The target is CtsR, a transcriptional regulator of stress-response genes in Bacillota.

Target sequence: MPNITDTIEEFLLKLLADSVSGAIEIQRGDIADMFSCAPSQINYVLQTRFVPERGFLVESRRGGGGYIRVTRLNTVPADTWQRALKYCSGGLSQETAAHIVESLYRAKLVSLRETKLMLSVVDRKVLRLDLPWRDELRAHLMRAMLGIMMITKEEE

The starting design is a 63-residue minibinder: MSPDQRRYIELFGETRSSSRDTRHAGLAGLVQLARETTDKDLRKRIRKQIPKARKRIAAIDAQ

The site on CtsR combines a hydrophobic patch (Phe11, Leu15, Met34 and Phe35 in helices, Ile26 on a strand) with polar residues including Asp18, Glu25, Asp30, Asp33 and Ser36. The binder meets it mainly through helices 1 and 3. All structures and binding effects described here are computed, not measured in a laboratory. Each trial mutates the parent sequence, the best design so far, and is compared with it.

## Trial 1: position 9

What does I9Y do in binder helix 1?

Result: It is predicted to impair binding greatly. Binder Ile9 rests against target Phe11, Met34 and Phe35, whereas the variant cannot be placed reliably on the target. A long ring with a polar tip probably fits poorly among these hydrophobic side chains.

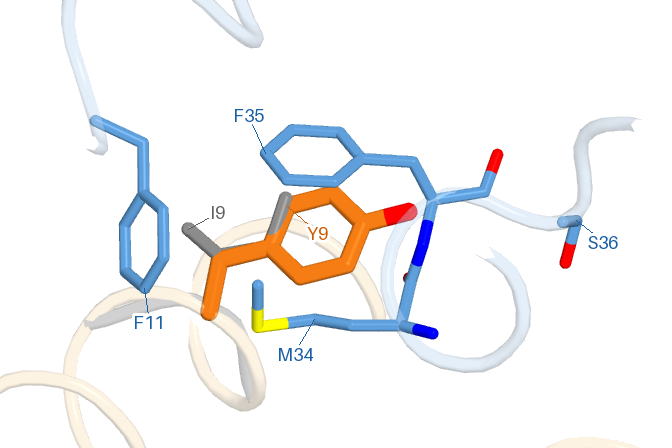
I9Y is laid onto the parent's pose, with the old side chain gray, the new one orange, and target Phe11, Met34, Phe35 and Ser36 blue. These views use one predicted model apiece and draw its polar contacts as dashes; some don't hold up in repeat predictions, and the text doesn't count them.

## Trial 2: positions 5 and 16

How does Q5W+R16D, both in helix 1, compare?

Result: The pair is far inferior by the score. In the parent, binder Gln5 hydrogen-bonds to the backbone of target Met34, while Arg16 lies against target Leu15 and Ile26 and bonds to the Glu25 backbone. The variant has no dependable pose. A short, charged aspartate may suit that hydrophobic surface badly, but either mutation could be responsible.

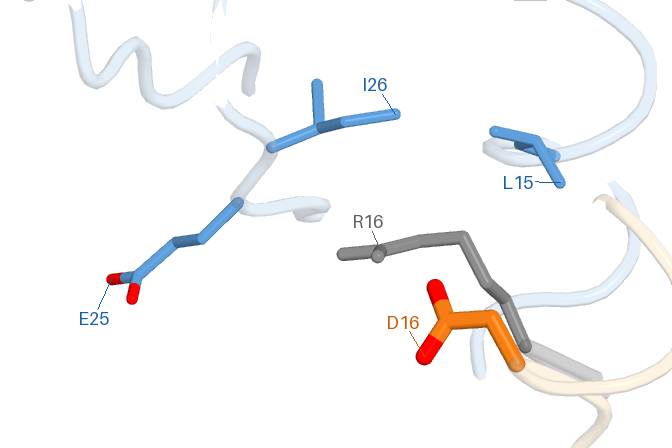
R16D is overlaid on the parent's pose near target Leu15, Glu25 and Ile26.

## Trial 3: positions 8 and 16

What follows from Y8K+R16Y in helix 1?

Result: The pair is predicted to improve binding, and both mutations enter the parent sequence. Binder Lys8 keeps the contact with target Met34 and adds a hydrogen bond to its backbone, while binder Gln5 loses its own bond there. Tyr16 gives up the bond to target Glu25 but still covers Leu15 and Ile26, plausible partners for an aromatic ring. This trial alone cannot divide the credit.

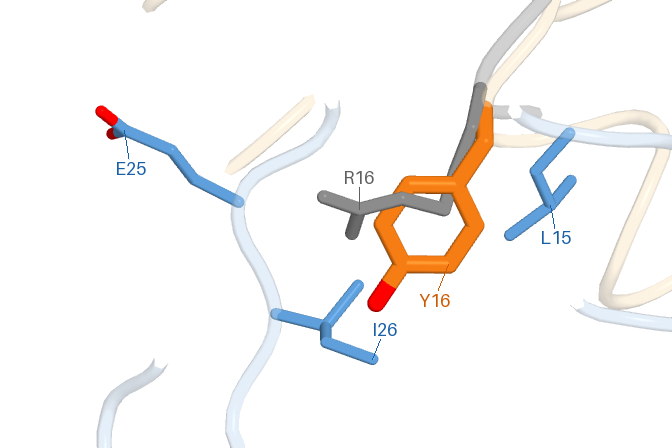
R16Y is shown with target Leu15, Glu25 and Ile26.

## Trial 4: positions 12 and 17

What is the effect of F12Y+S17F, in helix 1 and the following loop?

Result: Predicted binding is severely impaired. Binder Phe12 leans on target Met34 in the parent, and Ser17 only grazes target Asp18; the variant's placement is uncertain. A hydroxyl in hydrophobic surroundings or a bulky ring in the loop could each be costly, and the two effects are not separated.

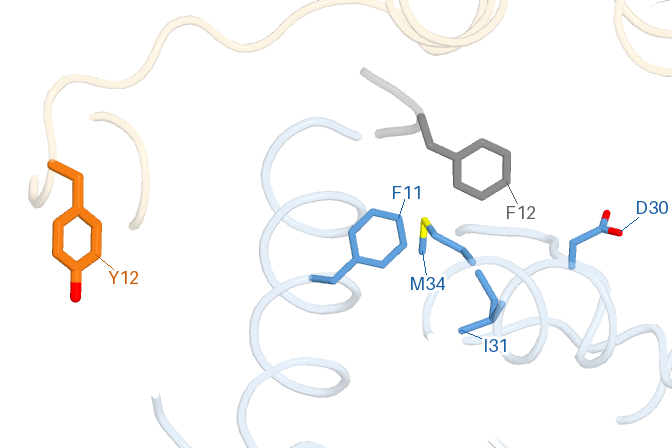
F12Y is laid onto the parent's pose among target Phe11, Asp30, Ile31 and Met34.

## Trial 5: position 9

How does the design respond to I9A?

Result: By the score, it is far inferior. No reliable pose emerges, and alanine is probably too short to fill the space that binder Ile9 occupies against target Phe11, Met34 and Phe35. Together with the tyrosine result, this suggests a need for a closely matched size.

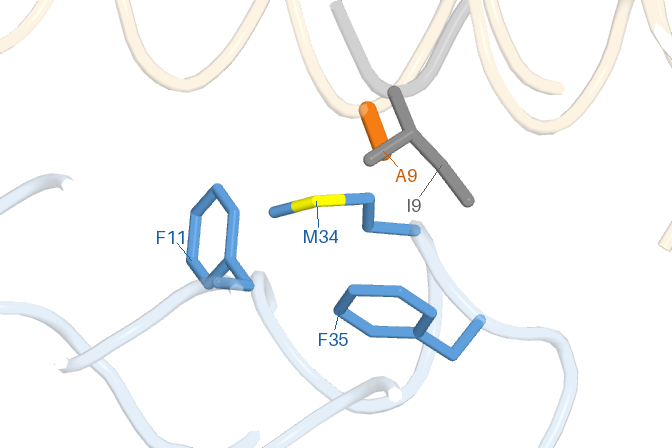
I9A appears beside target Phe11, Met34 and Phe35.

## Trial 6: position 52

What does K52I do in helix 3?

Result: It is predicted to impair binding. Binder Lys52 forms a salt bridge with target Asp30, which Ile52 hardly reaches, and binder Gln49 also loses its hydrogen bond to Asp30. Removing the carboxylate's polar partners is the likely cost.

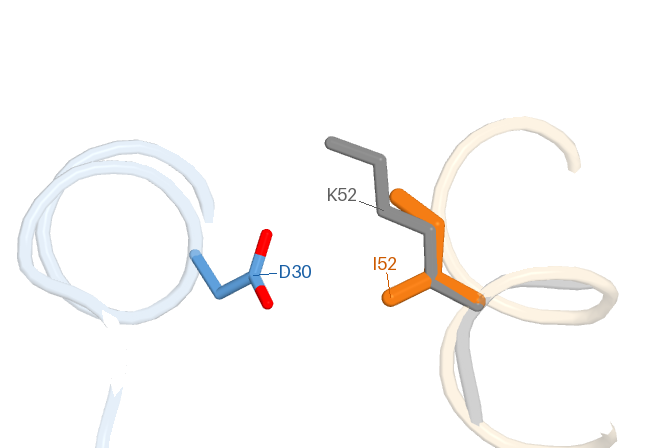
K52I is shown near target Asp30, with the old binder laid onto the new pose.

## Trial 7: position 46

How does I46V, also in helix 3, fare?

Result: The variant is superior by the score and becomes the parent sequence. Neither isoleucine nor valine here makes lasting contact with the target, so direct contacts do not explain the gain. The smaller side chain might change how the binder's helices settle together.

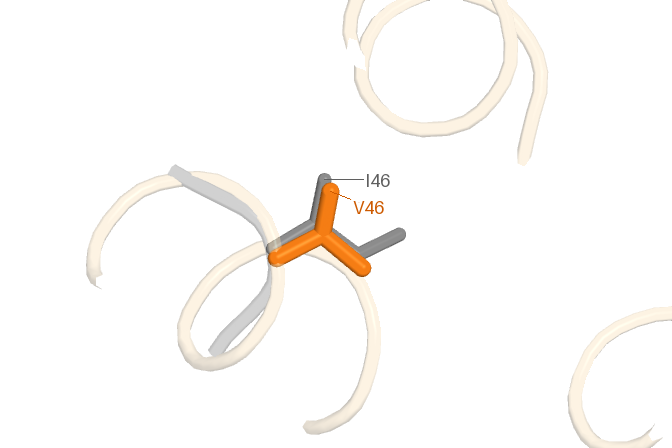
I46V is shown with no target residue close enough to draw.

## Trial 8: positions 16 and 49

What happens with Y16M+Q49H, spanning helices 1 and 3?

Result: Together they are predicted to impair binding. Binder Met16 still touches target Leu15 and Ile26. His49 stays against target Asp30 and Met34 but lacks the hydrogen bonds that Gln49 makes to Asp30 and Asp33. That loss may matter, as may the loss of the ring at position 16.

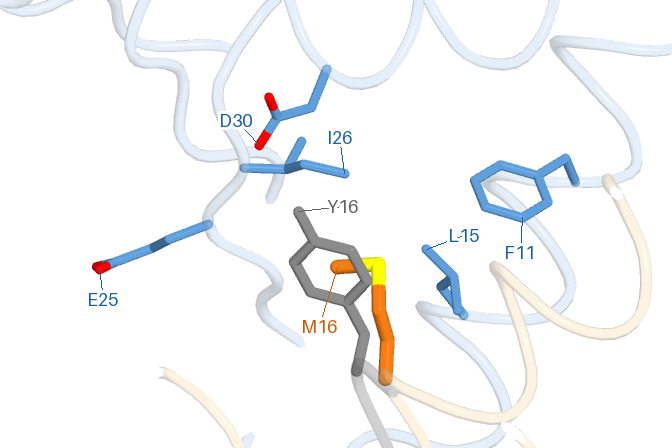
Y16M is drawn with target Phe11, Leu15, Glu25, Ile26 and Asp30.

## Trial 9: position 52

What does K52Y do to the design?

Result: A large impairment of binding is predicted. Tyrosine cannot reproduce the salt bridge from binder Lys52 to target Asp30, and the complex is no longer modelled with confidence. Both uncharged replacements fare worse than lysine, which points to a role for the positive charge.

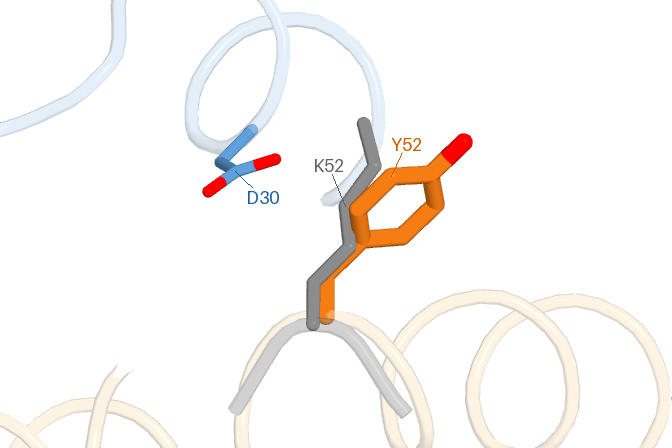
K52Y appears with target Asp30.

## Trial 10: position 9

Where does I9Q stand against the parent sequence?

Result: It is inferior by the score. Binder Ile9 contacts target Phe11 and Phe35 in this parent, while Gln9 keeps only Phe35. Glutamine seems close enough in size to preserve a pose, but its polar amide is probably a poorer partner for the aromatic rings.

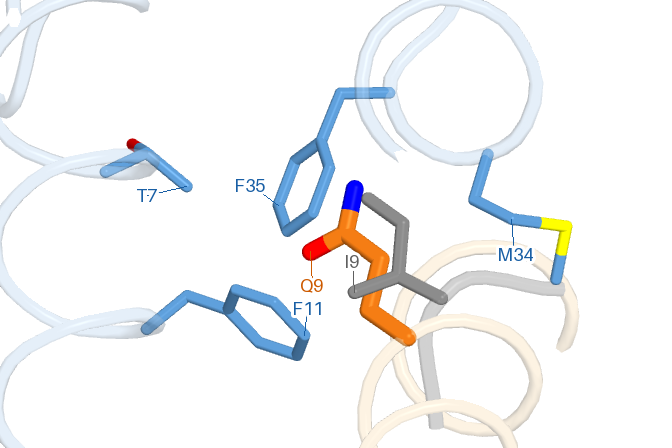
I9Q is shown among target Thr7, Phe11, Met34 and Phe35.

## Trial 11: positions 45 and 49

What comes of R45L+Q49P in helix 3?

Result: The pair is predicted to impair binding. Binder Arg45 forms a salt bridge with target Asp33 and hydrogen-bonds to its backbone and to Ser36; Leu45 merely brushes this area. Pro49 keeps contact with target Met34 but loses the bonds to Asp30 and Asp33, and proline can also distort a helix. A new bond from binder Lys52 to target Gln27 apparently does not compensate. Each mutation's share is unknown.

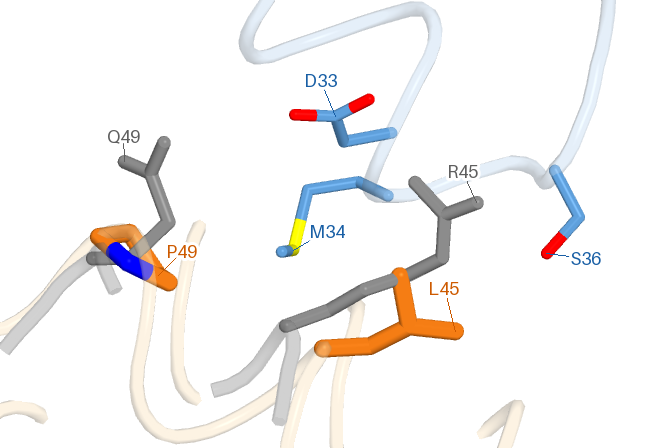
R45L+Q49P is shown near target Asp33, Met34 and Ser36, with the old binder laid onto the new pose.

## Trial 12: position 8

What happens when K8Y restores the starting residue?

Result: The reversion is inferior by the score. Binder Tyr8 touches target Met34 without lysine's hydrogen bond to its backbone. Binder Gln5 regains its bond there, but other contacts disappear, including the bond from binder Gln49 to target Asp33. The bulky ring may shift how the binder sits.

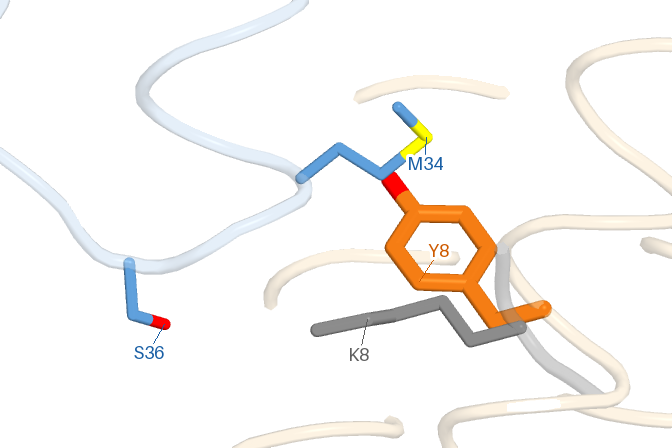
K8Y is drawn beside target Met34 and Ser36.

## Trial 13: position 45

How does the single mutation R45F fare?

Result: It is predicted to impair binding sharply. Binder Phe45 lies against target Asp33 and Met34, but arginine's salt bridge and hydrogen bonds to Asp33 and Ser36 are gone. Binder Gln49 also loses its bond to Asp33. Nonpolar contact appears to be a poor substitute at this acidic part of the site.

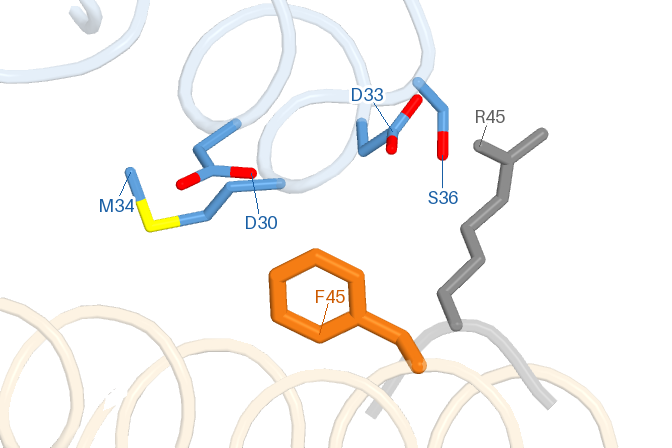
R45F appears with target Asp30, Asp33, Met34 and Ser36.

## Trial 14: position 12

What is the effect of F12L?

Result: The variant is far inferior by the score. Binder Phe12 spans target Phe11, Asp30 and Met34, whereas Leu12 reaches only Met34. Contacts elsewhere go too, including that of binder Tyr16 with target Ile26. Since leucine is also hydrophobic, the ring's breadth and shape probably matter.

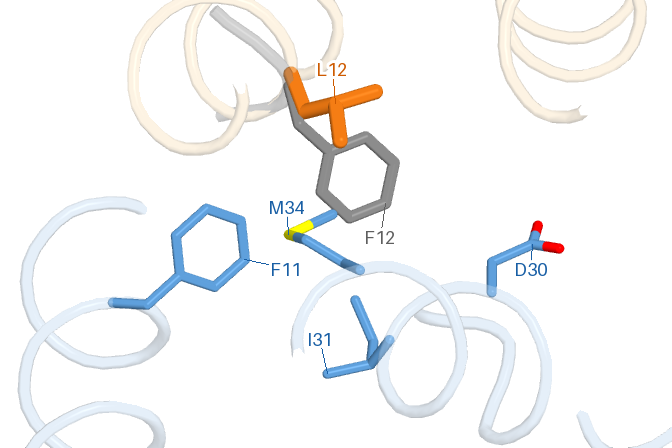
F12L is shown among target Phe11, Asp30, Ile31 and Met34.

## Trial 15: position 8

What follows from K8A?

Result: It is predicted to improve binding and is carried into the parent sequence. Binder Ala8 scarcely meets target Met34 and lacks lysine's bond to its backbone. Hydrogen bonds from binder Arg45 to target Ser36 and from Gln49 to target Asp33 also vanish, so the contacts do not explain the gain. Alanine's small size and strong helix preference might, which would fit the order of alanine over lysine over tyrosine.

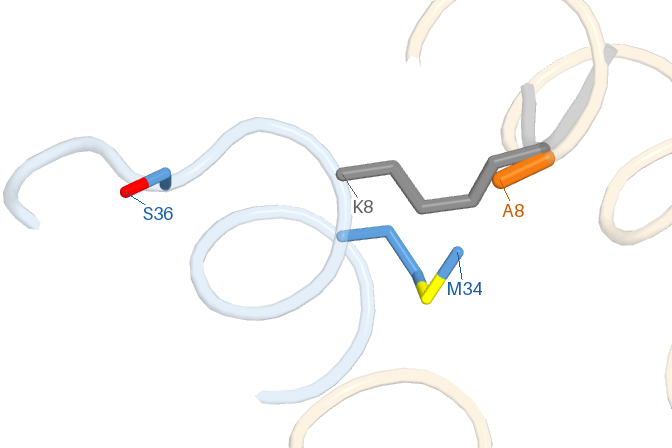
K8A is drawn with target Met34 and Ser36.

## Trial 16: position 16

How does Y16N compare?

Result: By the score, it is inferior. Binder Tyr16 covers target Leu15 and Ile26, while Asn16 retains only Leu15. A short polar side chain probably shields too little of this hydrophobic surface.

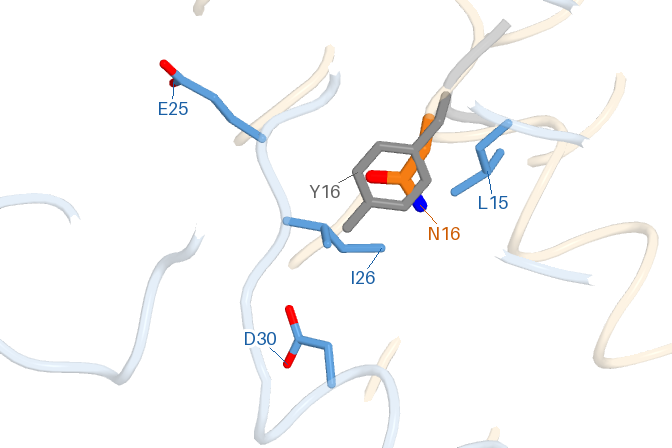
Y16N appears beside target Leu15, Glu25, Ile26 and Asp30.

## Trial 17: position 16

What happens when Y16R brings back the starting residue?

Result: This reversion is predicted to impair binding. Binder Arg16 contacts target Leu15 and Ile26 and recovers the hydrogen bond to the Glu25 backbone, so the contacts alone do not explain the loss. A rigid ring may cover the hydrophobic pair better than a flexible, charged chain. This suggests that R16Y contributes to the gain in trial 3.

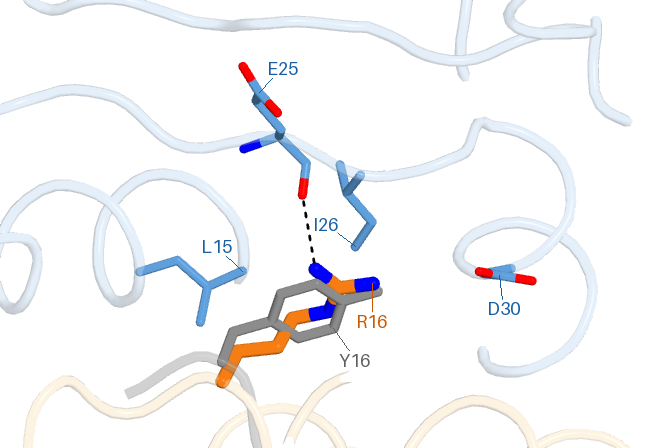
Y16R is shown with target Leu15, Glu25, Ile26 and Asp30.

## The final design

The best design comes from trial 15. It carries Y8A+R16Y+I46V relative to the start, is far superior to it by the score, and has a confidently predicted interface.

Final sequence: MSPDQRRAIELFGETYSSSRDTRHAGLAGLVQLARETTDKDLRKRVRKQIPKARKRIAAIDAQ

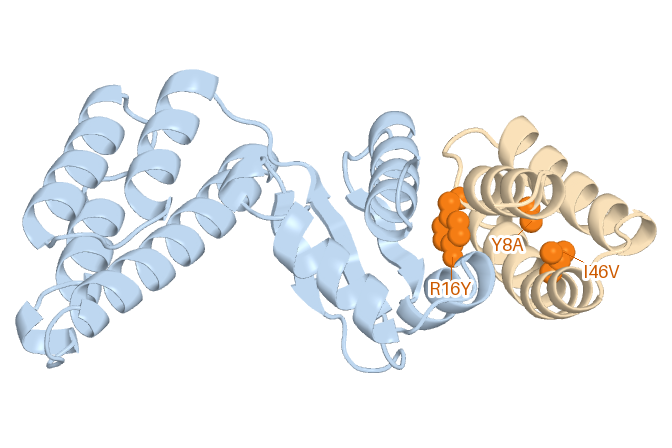
The final complex shows the target in pale blue and the binder in pale orange, with side chains that differ from the start as orange spheres.

## What CtsR wants from a binder

On helix 1, the predictions favor well-fitted hydrophobic side chains: branched Ile9 against target Phe11 and Phe35, aromatic Phe12 across target Phe11, Ile26, Asp30 and Met34, and Tyr16 over target Leu15 and Ile26.

On helix 3, they favor positive side chains facing the target's acids, with Arg45 at Asp33 and Lys52 at Asp30. Binder Gln49 also hydrogen-bonds to Asp30, though it is never mutated alone. The final model has further polar links whose individual value is untested: binder Gln5 to the target's Met34 backbone, Ser17 and Ser18 to target Asp18, and Lys48 to target Asp33. Small side chains are preferred at binder positions 8 and 46, where alanine and valine make little or no target contact.

The predictions argue against a much larger, much smaller or polar residue at position 9, against losing the ring at 12 or 16, against a bulky ring at 8, and against trading the charge at 45 or 52 for a hydrophobic side chain.